Mutating a nanobody against UPF0235 protein GX298_08445

The target is UPF0235 protein GX298_08445, from Planctomycetota: MSKRADKTADTSEVSPVPFARFTVKVVPGSSRTQCCGVHDGMMRIRLAAPPEKGKANKALIAYLAGLLSVKKNAVRILSGQAAPIKQIVVEGLDDATVTACLDRATS

The starting nanobody, numbered sequentially along its chain: EVQLVESGGGQVETGGSLRLSCQASGSTSSILLTAWFRQRPGKEREFVATIFTVDDRTTYGSSVKGRFTISRDNAKSTVYLQMNSLKPEDTAVYYCYADLLRSRSWGQGTQVTVSS

The two are predicted to dock like this:
Amino acid sequence: MSKRADKTADTSEVSPVPFARFTVKVVPGSSRTQCCGVHDGMMRIRLAAPPEKGKANKALIAYLAGLLSVKKNAVRILSGQAAPIKQIVVEGLDDATVTACLDRATS
Amino acid sequence: EVQLVESGGGQVETGGSLRLSCQASGSTSSILLTAWFRQRPGKEREFVATIFTVDDRTTYGSSVKGRFTISRDNAKSTVYLQMNSLKPEDTAVYYCYADLLRSRSWGQGTQVTVSS
């Protein structure tokens, strides 16, 4: 029996890397850190930290590490250290696992 | 867009060494990470090693850890895979891979053959 052929039709596009990479857009100035849903292919995250001196980046890494149940050093910002749009890598998880966890965390 | 060209493959005896090169051209400043994969006869592509552009941190597949080393020469836009203590099971086509902000790129592959 055919399943959802259009969602699984091209397995050559799947990258079998031992890590997940995704895009986050950070919205500072929140009293509580939370995932706010995906818009334009980016997970929007409100951070409970000021955006200065790397405090927001450290808070983001700690939040994602806790959410995904990985060590902080498994989470890295690959680009966008000084920008609201950031490329994140998480070692030890695949894209599907991260997507599922982030979707469950979305309020 | 980035184009990747592998070189350095060939035939080598068990216990020998080879150094693969992956030269990148195009929008190379957009590369977030570079990796090596390999495809052994009759098997799916498998991860070998990666290097991250931001901090040069490296990660290896368990079957190659301790024997293979990935490194980068930013000035030449080239990533290397030094393969030591080669075994017949290392025989494969080795592919270079680059992950960019909005795209992924693969090289054409280079054959490595390890004879007993």
């Amino acid at each position: 029996m055919s399943k959802r052929a259009d969602k699984t039709a091209d397995t050559s596009e799947v990258s079998p890397v031992p890590f997940a990479r995704f895009t986050v857009k950070v919205v500072p100035g929140s009293s509580r850190t939370q995932c706010c849903g995906v818009h334009d292919g980016m997970m929007r995250i409100r951070l409970a930290a000021p955006p200065e001196k790397g405090k927001a980046n450290k808070a983001l890494i700690a939040y994602l590490a806790g959410l995904l149940s990985v060590k902080k050093n498994a989470v890295r910002i690959l680009s966008g250290q000084a920008a609201p749009i950031k490329q994140i890598v998480v070692e030890g998880l695949d894209d599907a696992t991260v997507t599922a966890c982030l979707d469950r965390a979305t309020s | 867009e980035v184009q990747l060209v592998e070189s350095g493959g060939g035939q080598v005896e068990t216990g020998g060494s080879l150094r693969l090169s992956c030269q990148a051209s195009g929008s190379t400043s957009s590369i977030l990470l570079t990796a090596w994969f390999r495809q052994r006869p009759g098997k799916e592509r498998e991860f070998v090693a990666t290097i991250f552009t931001v901090d040069d941190r490296t990660t290896y597949g368990s079957s190659v850890k301790g024997r293979f080393t990935i490194s980068r020469d930013n000035a030449k836009s080239t990533v290397y895979l030094q393969m030591n203590s080669l075994k017949p099971e290392d025989t494969a086509v080795y592919y270079c891979y680059a992950d960019l902000l909005r795209s992924r790129s693969w090289g054409q592959g280079t054959q490595v053959t390890v004879s007993s």

All structures and outcomes here come from computation, and none is an experimental measurement.

In this binder, L32P+Y97R+D99R sharply reduces predicted binding. Originally, Leu32 in CDR1 rests against the target's Arg21, Leu78 and Gln87. In CDR3, Tyr97 hydrogen-bonds to target Ser15, and Asp99 forms a salt bridge with Arg21. The variant has no reliable pose. Placing arginine opposite Arg21 plausibly turns attraction into repulsion, though any of the three mutations could be responsible. The start remains the running best.

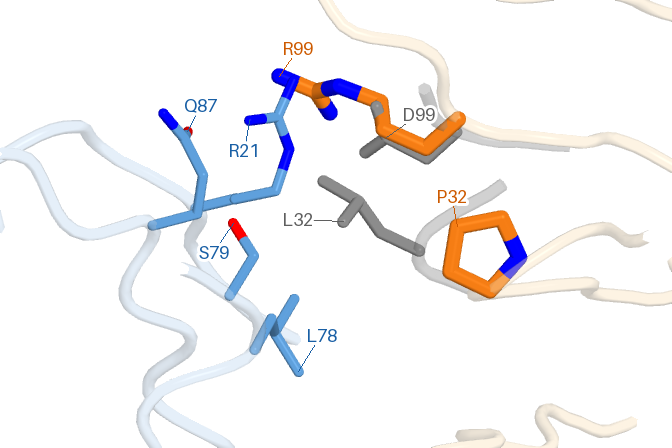
D99R and L32P laid onto the earlier pose near Arg21, Leu78 and Gln87, with old side chains gray, new ones orange and target residues blue. In every panel, a dashed line is a polar contact in that particular model; the text follows the consensus of the predictions, so the two can differ.

Against the running best, D99Y is predicted to bind far more weakly. Tyrosine cannot reproduce Asp99's salt bridge to target Arg21, and no dependable pose emerges. This single mutation suggests that a small, negative side chain matters here. It is discarded.

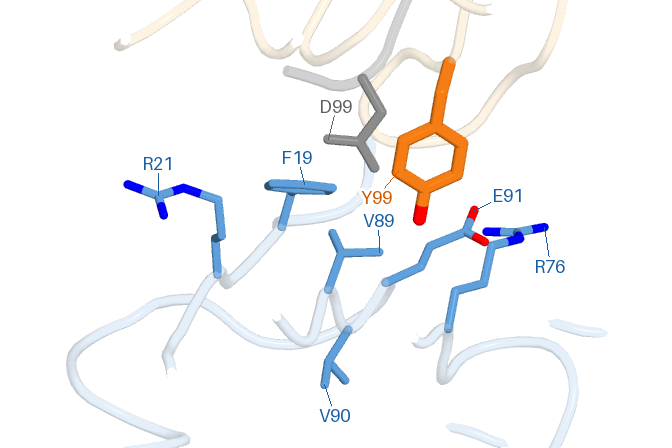
D99Y with target Phe19, Arg21, Arg76 and Glu91.

With V54M+R57D applied, modelled binding is greatly reduced. In CDR2, Val54 touches target Leu78, while Arg57 lies along target Arg76 and hydrogen-bonds to the backbone of Asn73. Aspartate might seem a better partner for Arg76, yet the variant finds no convincing pose. Lost packing at 57 or crowding at 54 could explain this, and both mutations are dropped.

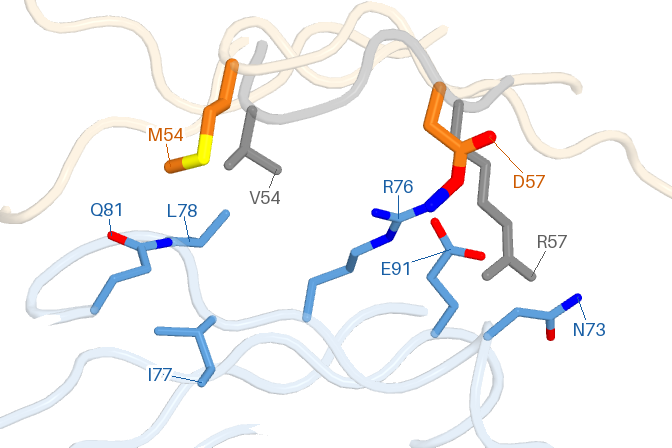
R57D and V54M near target Asn73, Arg76 and Leu78.

Binding-wise, the F52H+R57F variant is predicted to be impaired. Phe52 covers a hydrophobic patch made of target Phe19, Leu78 and Val89, which the more polar histidine may suit poorly. Phenylalanine at 57 also cannot make arginine's hydrogen bond. The pose is too uncertain to separate these effects, and the start stands.

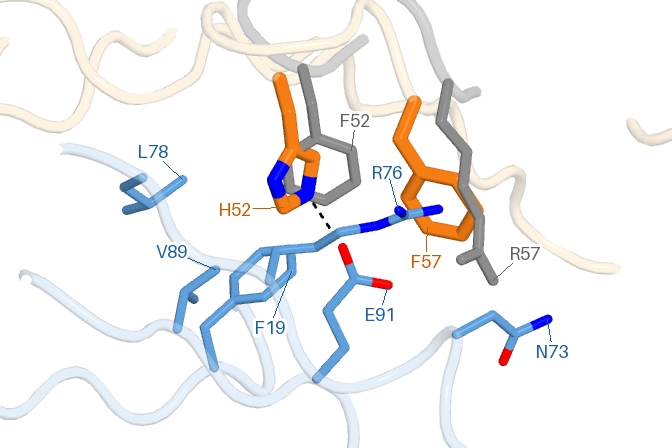
F52H and R57F with target Phe19, Arg76, Leu78 and Val89.

Computed against the running best, L33I+R102Y is positive for binding. Leu33 contacts target Phe19, whereas Ile33 reaches Leu78 as well, in a shifted pose that takes the binder's Arg104 off target Ser15. Neither residue at 102 contacts the target steadily. Fuller hydrophobic packing at 33 is a likely explanation, although it is not tested alone. This design becomes the running best.

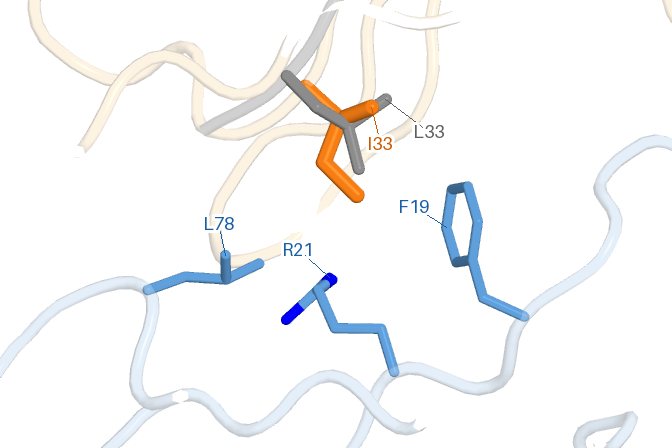
L33I with target Phe19, Arg21 and Leu78.

With R57Y+L101I, predicted affinity increases. In the running best, Arg57 forms a salt bridge with target Glu91 but sits close to the like-charged Arg76. Tyr57 keeps the packing against Arg76 and hydrogen-bonds to Glu91, presumably without the repulsion. Ile101 retains leucine's contact with target Gln87 and its backbone hydrogen bond to Arg21. The pose shifts, bringing the binder's Thr50 and Tyr97 against target Val17. Both mutations are carried forward.

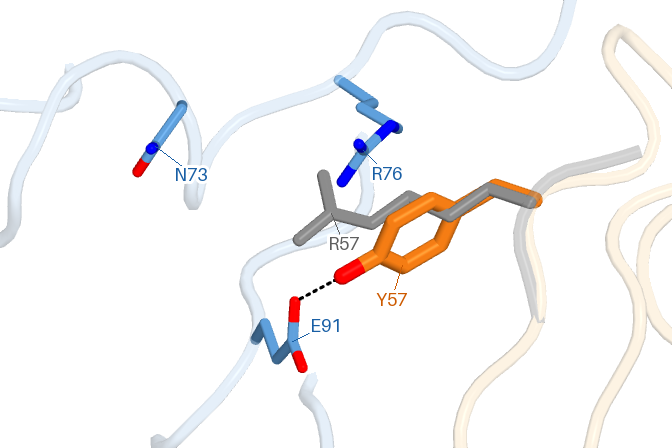
R57Y with target Asn73, Arg76 and Glu91.

In this binder, I33R+D99E greatly reduces computed binding, and the pose becomes unreliable. Arginine brings a charge to where Ile33 meets target Phe19 and Leu78. Glutamate preserves the charge of Asp99, but its extra length may misalign the salt bridge with target Arg21. Neither is kept.

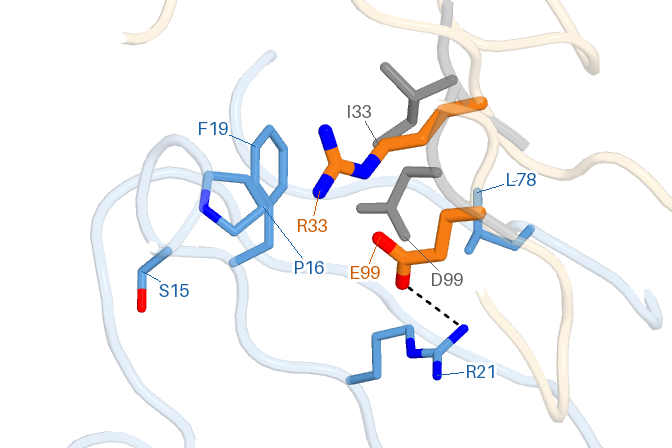
I33R and D99E near target Phe19, Arg21 and Leu78.

D55N+D99E+L100V is predicted to be much weaker than the running best, with no trustworthy pose. Asparagine removes the charge behind Asp55's salt bridge to target Arg76, and valine may disturb residue 100's backbone hydrogen bond to target Arg21. D99E appears in a second large loss, which casts suspicion on it without isolating it. The design is set aside.

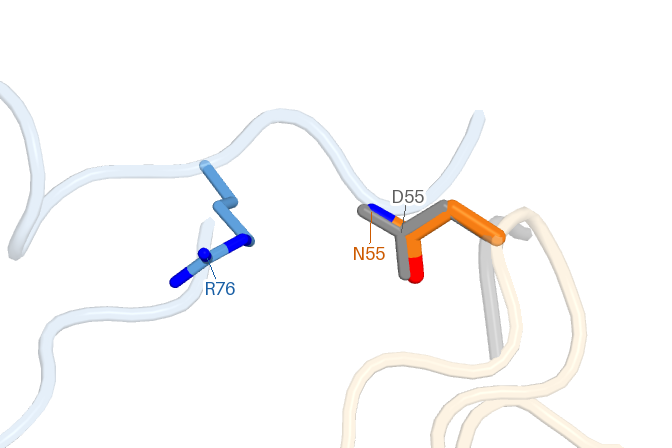
D55N laid onto the earlier pose beside target Arg76.

With I33E+T50W applied, predicted binding falls steeply, and again no pose is credible. Glutamate would put a charge against target Phe19 and Leu78, while tryptophan may be too large for the space Thr50 occupies beside target Val17 and Phe19. The running best is unchanged.

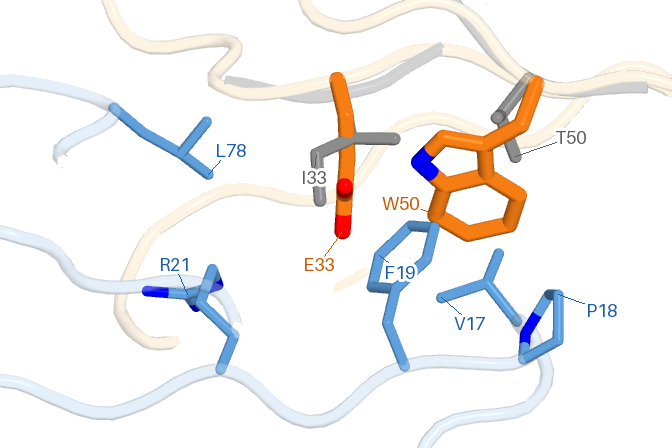
T50W and I33E laid onto the earlier pose near target Val17, Phe19 and Leu78.

The I33T+Y57F variant is impaired in modelled binding. Thr33 only grazes target Phe19 and Leu78, which isoleucine contacts well. Phe57 still lies against target Arg76 but lacks the hydroxyl that bonds to Glu91. Contact with target Val17 passes from the binder's Thr50 to Phe47. Either mutation could account for the loss, and neither is retained.

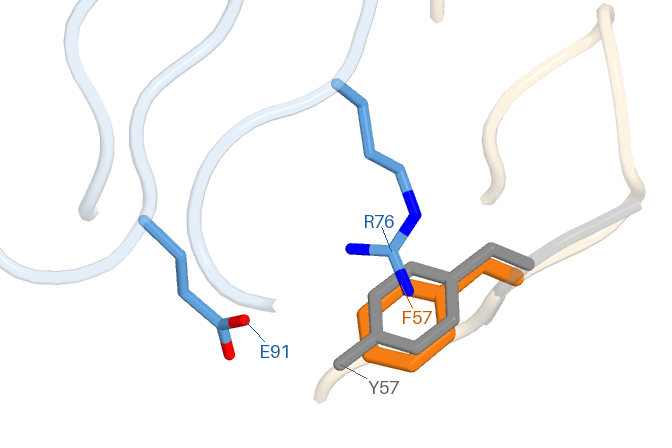
Y57F with target Arg76 and Glu91.

Computed against the running best, T59W+L100A+R104K favors binding. Thr59 hardly reaches target Glu91, whereas Trp59 spreads across Pro18, Phe19 and Glu91. Ala100 keeps the hydrogen bond to target Arg21, which needs only its backbone. Lys104 gives up arginine's packing with target Ser15 and Pro16 and only brushes its salt-bridge partner, Asp95. The binder's Thr50 and Phe52 also leave Phe19. The broad tryptophan contact may outweigh these losses, and all three mutations enter the running best.

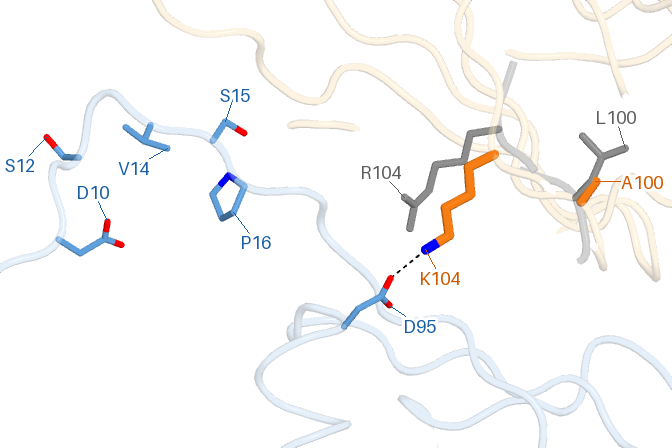
R104K and L100A, with target residues including Ser15, Pro16 and Asp95.

With Y57T+A100I, affinity is expected to decrease sharply. The pose moves, yet Thr57 still touches target Arg76 and Ile100 keeps the backbone bond to Arg21. These contacts do not explain so large a loss. The design is dropped.

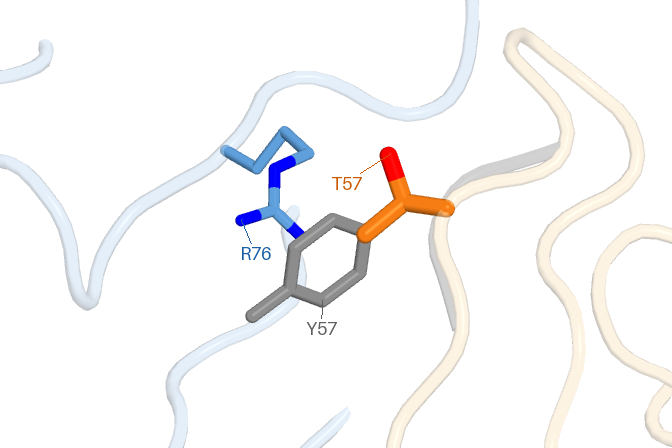
Y57T beside target Arg76, with the old binder laid onto the new pose.

In this binder, Y57N reduces predicted binding. Asparagine scarcely meets target Arg76, and the binder's Ile101 loses its backbone bond to Arg21, although Thr50 regains target Phe19. The single mutation suggests that tyrosine's broad ring is a better surface for the arginine side chain. Tyr57 stays.

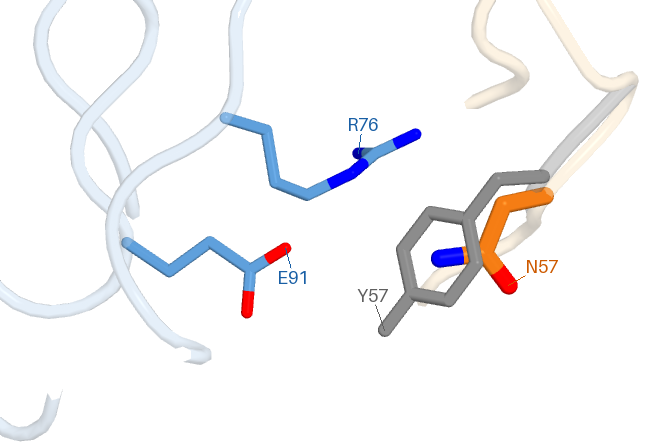
Y57N with target Arg76 and Glu91.

Compared with the running best, F52L is predicted to be stronger. Leucine keeps phenylalanine's contacts with target Leu78 and Val89 but lets go of Arg76. The binder's Thr50 returns to target Phe19, while Trp59 leaves Pro18. A smaller side chain that is still hydrophobic may let its neighbors settle more closely. This design is the new running best.

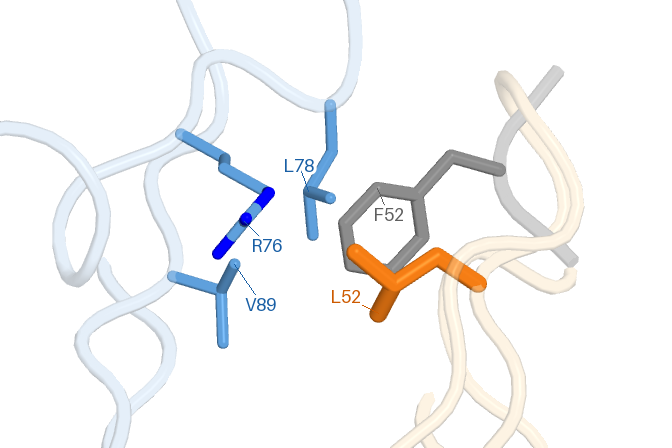
F52L with target Arg76, Leu78 and Val89.

With V54W applied, computed binding is greatly reduced. Val54 sits against target Leu78, but the much larger tryptophan makes only glancing contact. The binder's Tyr57 recovers a hydrogen bond to target Glu91, which does not compensate. Position 54 seems to suit a compact side chain, and valine stays.

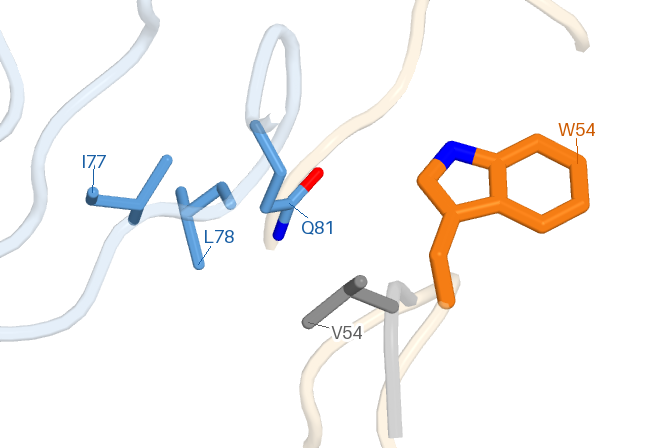
V54W with target Ile77, Leu78 and Gln81.

For binding, the I33V+W59N variant is predicted to be severely impaired. Ile33 by now touches target Phe19, Arg21, Leu78 and Val89, of which valine keeps only Phe19. Asn59 loses tryptophan's contact with Phe19 and hardly reaches Glu91. The pose shifts, and the binder's Thr50 and Leu52 leave Phe19 and Val89, respectively. Shrinking both side chains probably leaves the patch poorly covered, so neither mutation is kept.

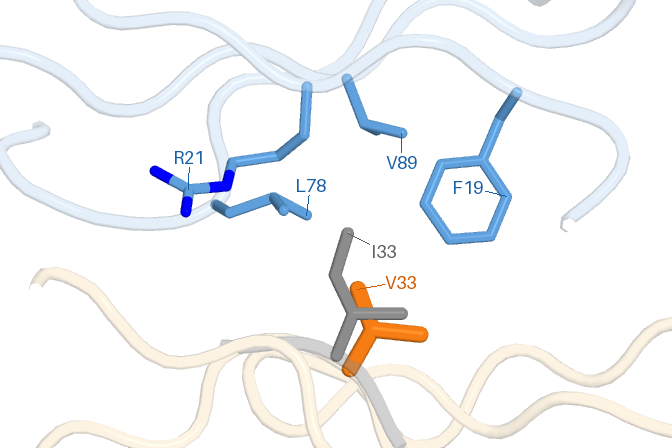
I33V with target Phe19, Arg21, Leu78 and Val89.

The best design overall carries L33I+F52L+R57Y+T59W+L100A+L101I+R102Y+R104K. It has a confidently modelled interface and is predicted to bind far better than the start.

Its sequence is: EVQLVESGGGQVETGGSLRLSCQASGSTSSILITAWFRQRPGKEREFVATILTVDDYTWYGSSVKGRFTISRDNAKSTVYLQMNSLKPEDTAVYYCYADAIYSKSWGQGTQVTVSS

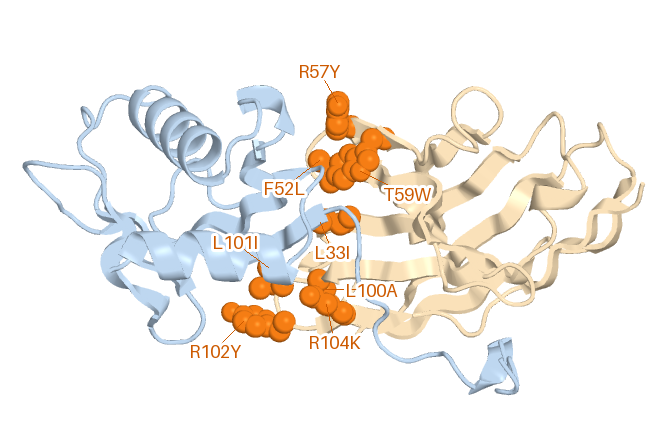
The final complex, with the target pale blue, the binder pale orange and side chains that differ from the start as orange spheres.

The predictions favor a binder that covers the target's Phe19, Leu78 and Val89 with well-fitted hydrophobic side chains: Leu32, Ile33, Leu52 and a compact Val54. At the edge of this patch they favor aromatics, with Tyr57 against target Arg76 and Trp59 across Phe19 and Glu91. Target Arg21 is best served by Asp99 and by backbone hydrogen bonds from binder positions 100 and 101. In the final model, the binder's Lys104 pairs with target Asp95, and framework Phe37, Phe47, Arg45 and Trp106 meet the target loop containing Val14, Val17 and Pro18.

Single mutations argue against tyrosine at 99, tryptophan at 54 and asparagine at 57. With less certainty, because they were tested only in combination, the predictions also disfavor charged or smaller residues at 33, tryptophan at 50, histidine at 52, asparagine at 55 or 59, and arginine or even glutamate at 99.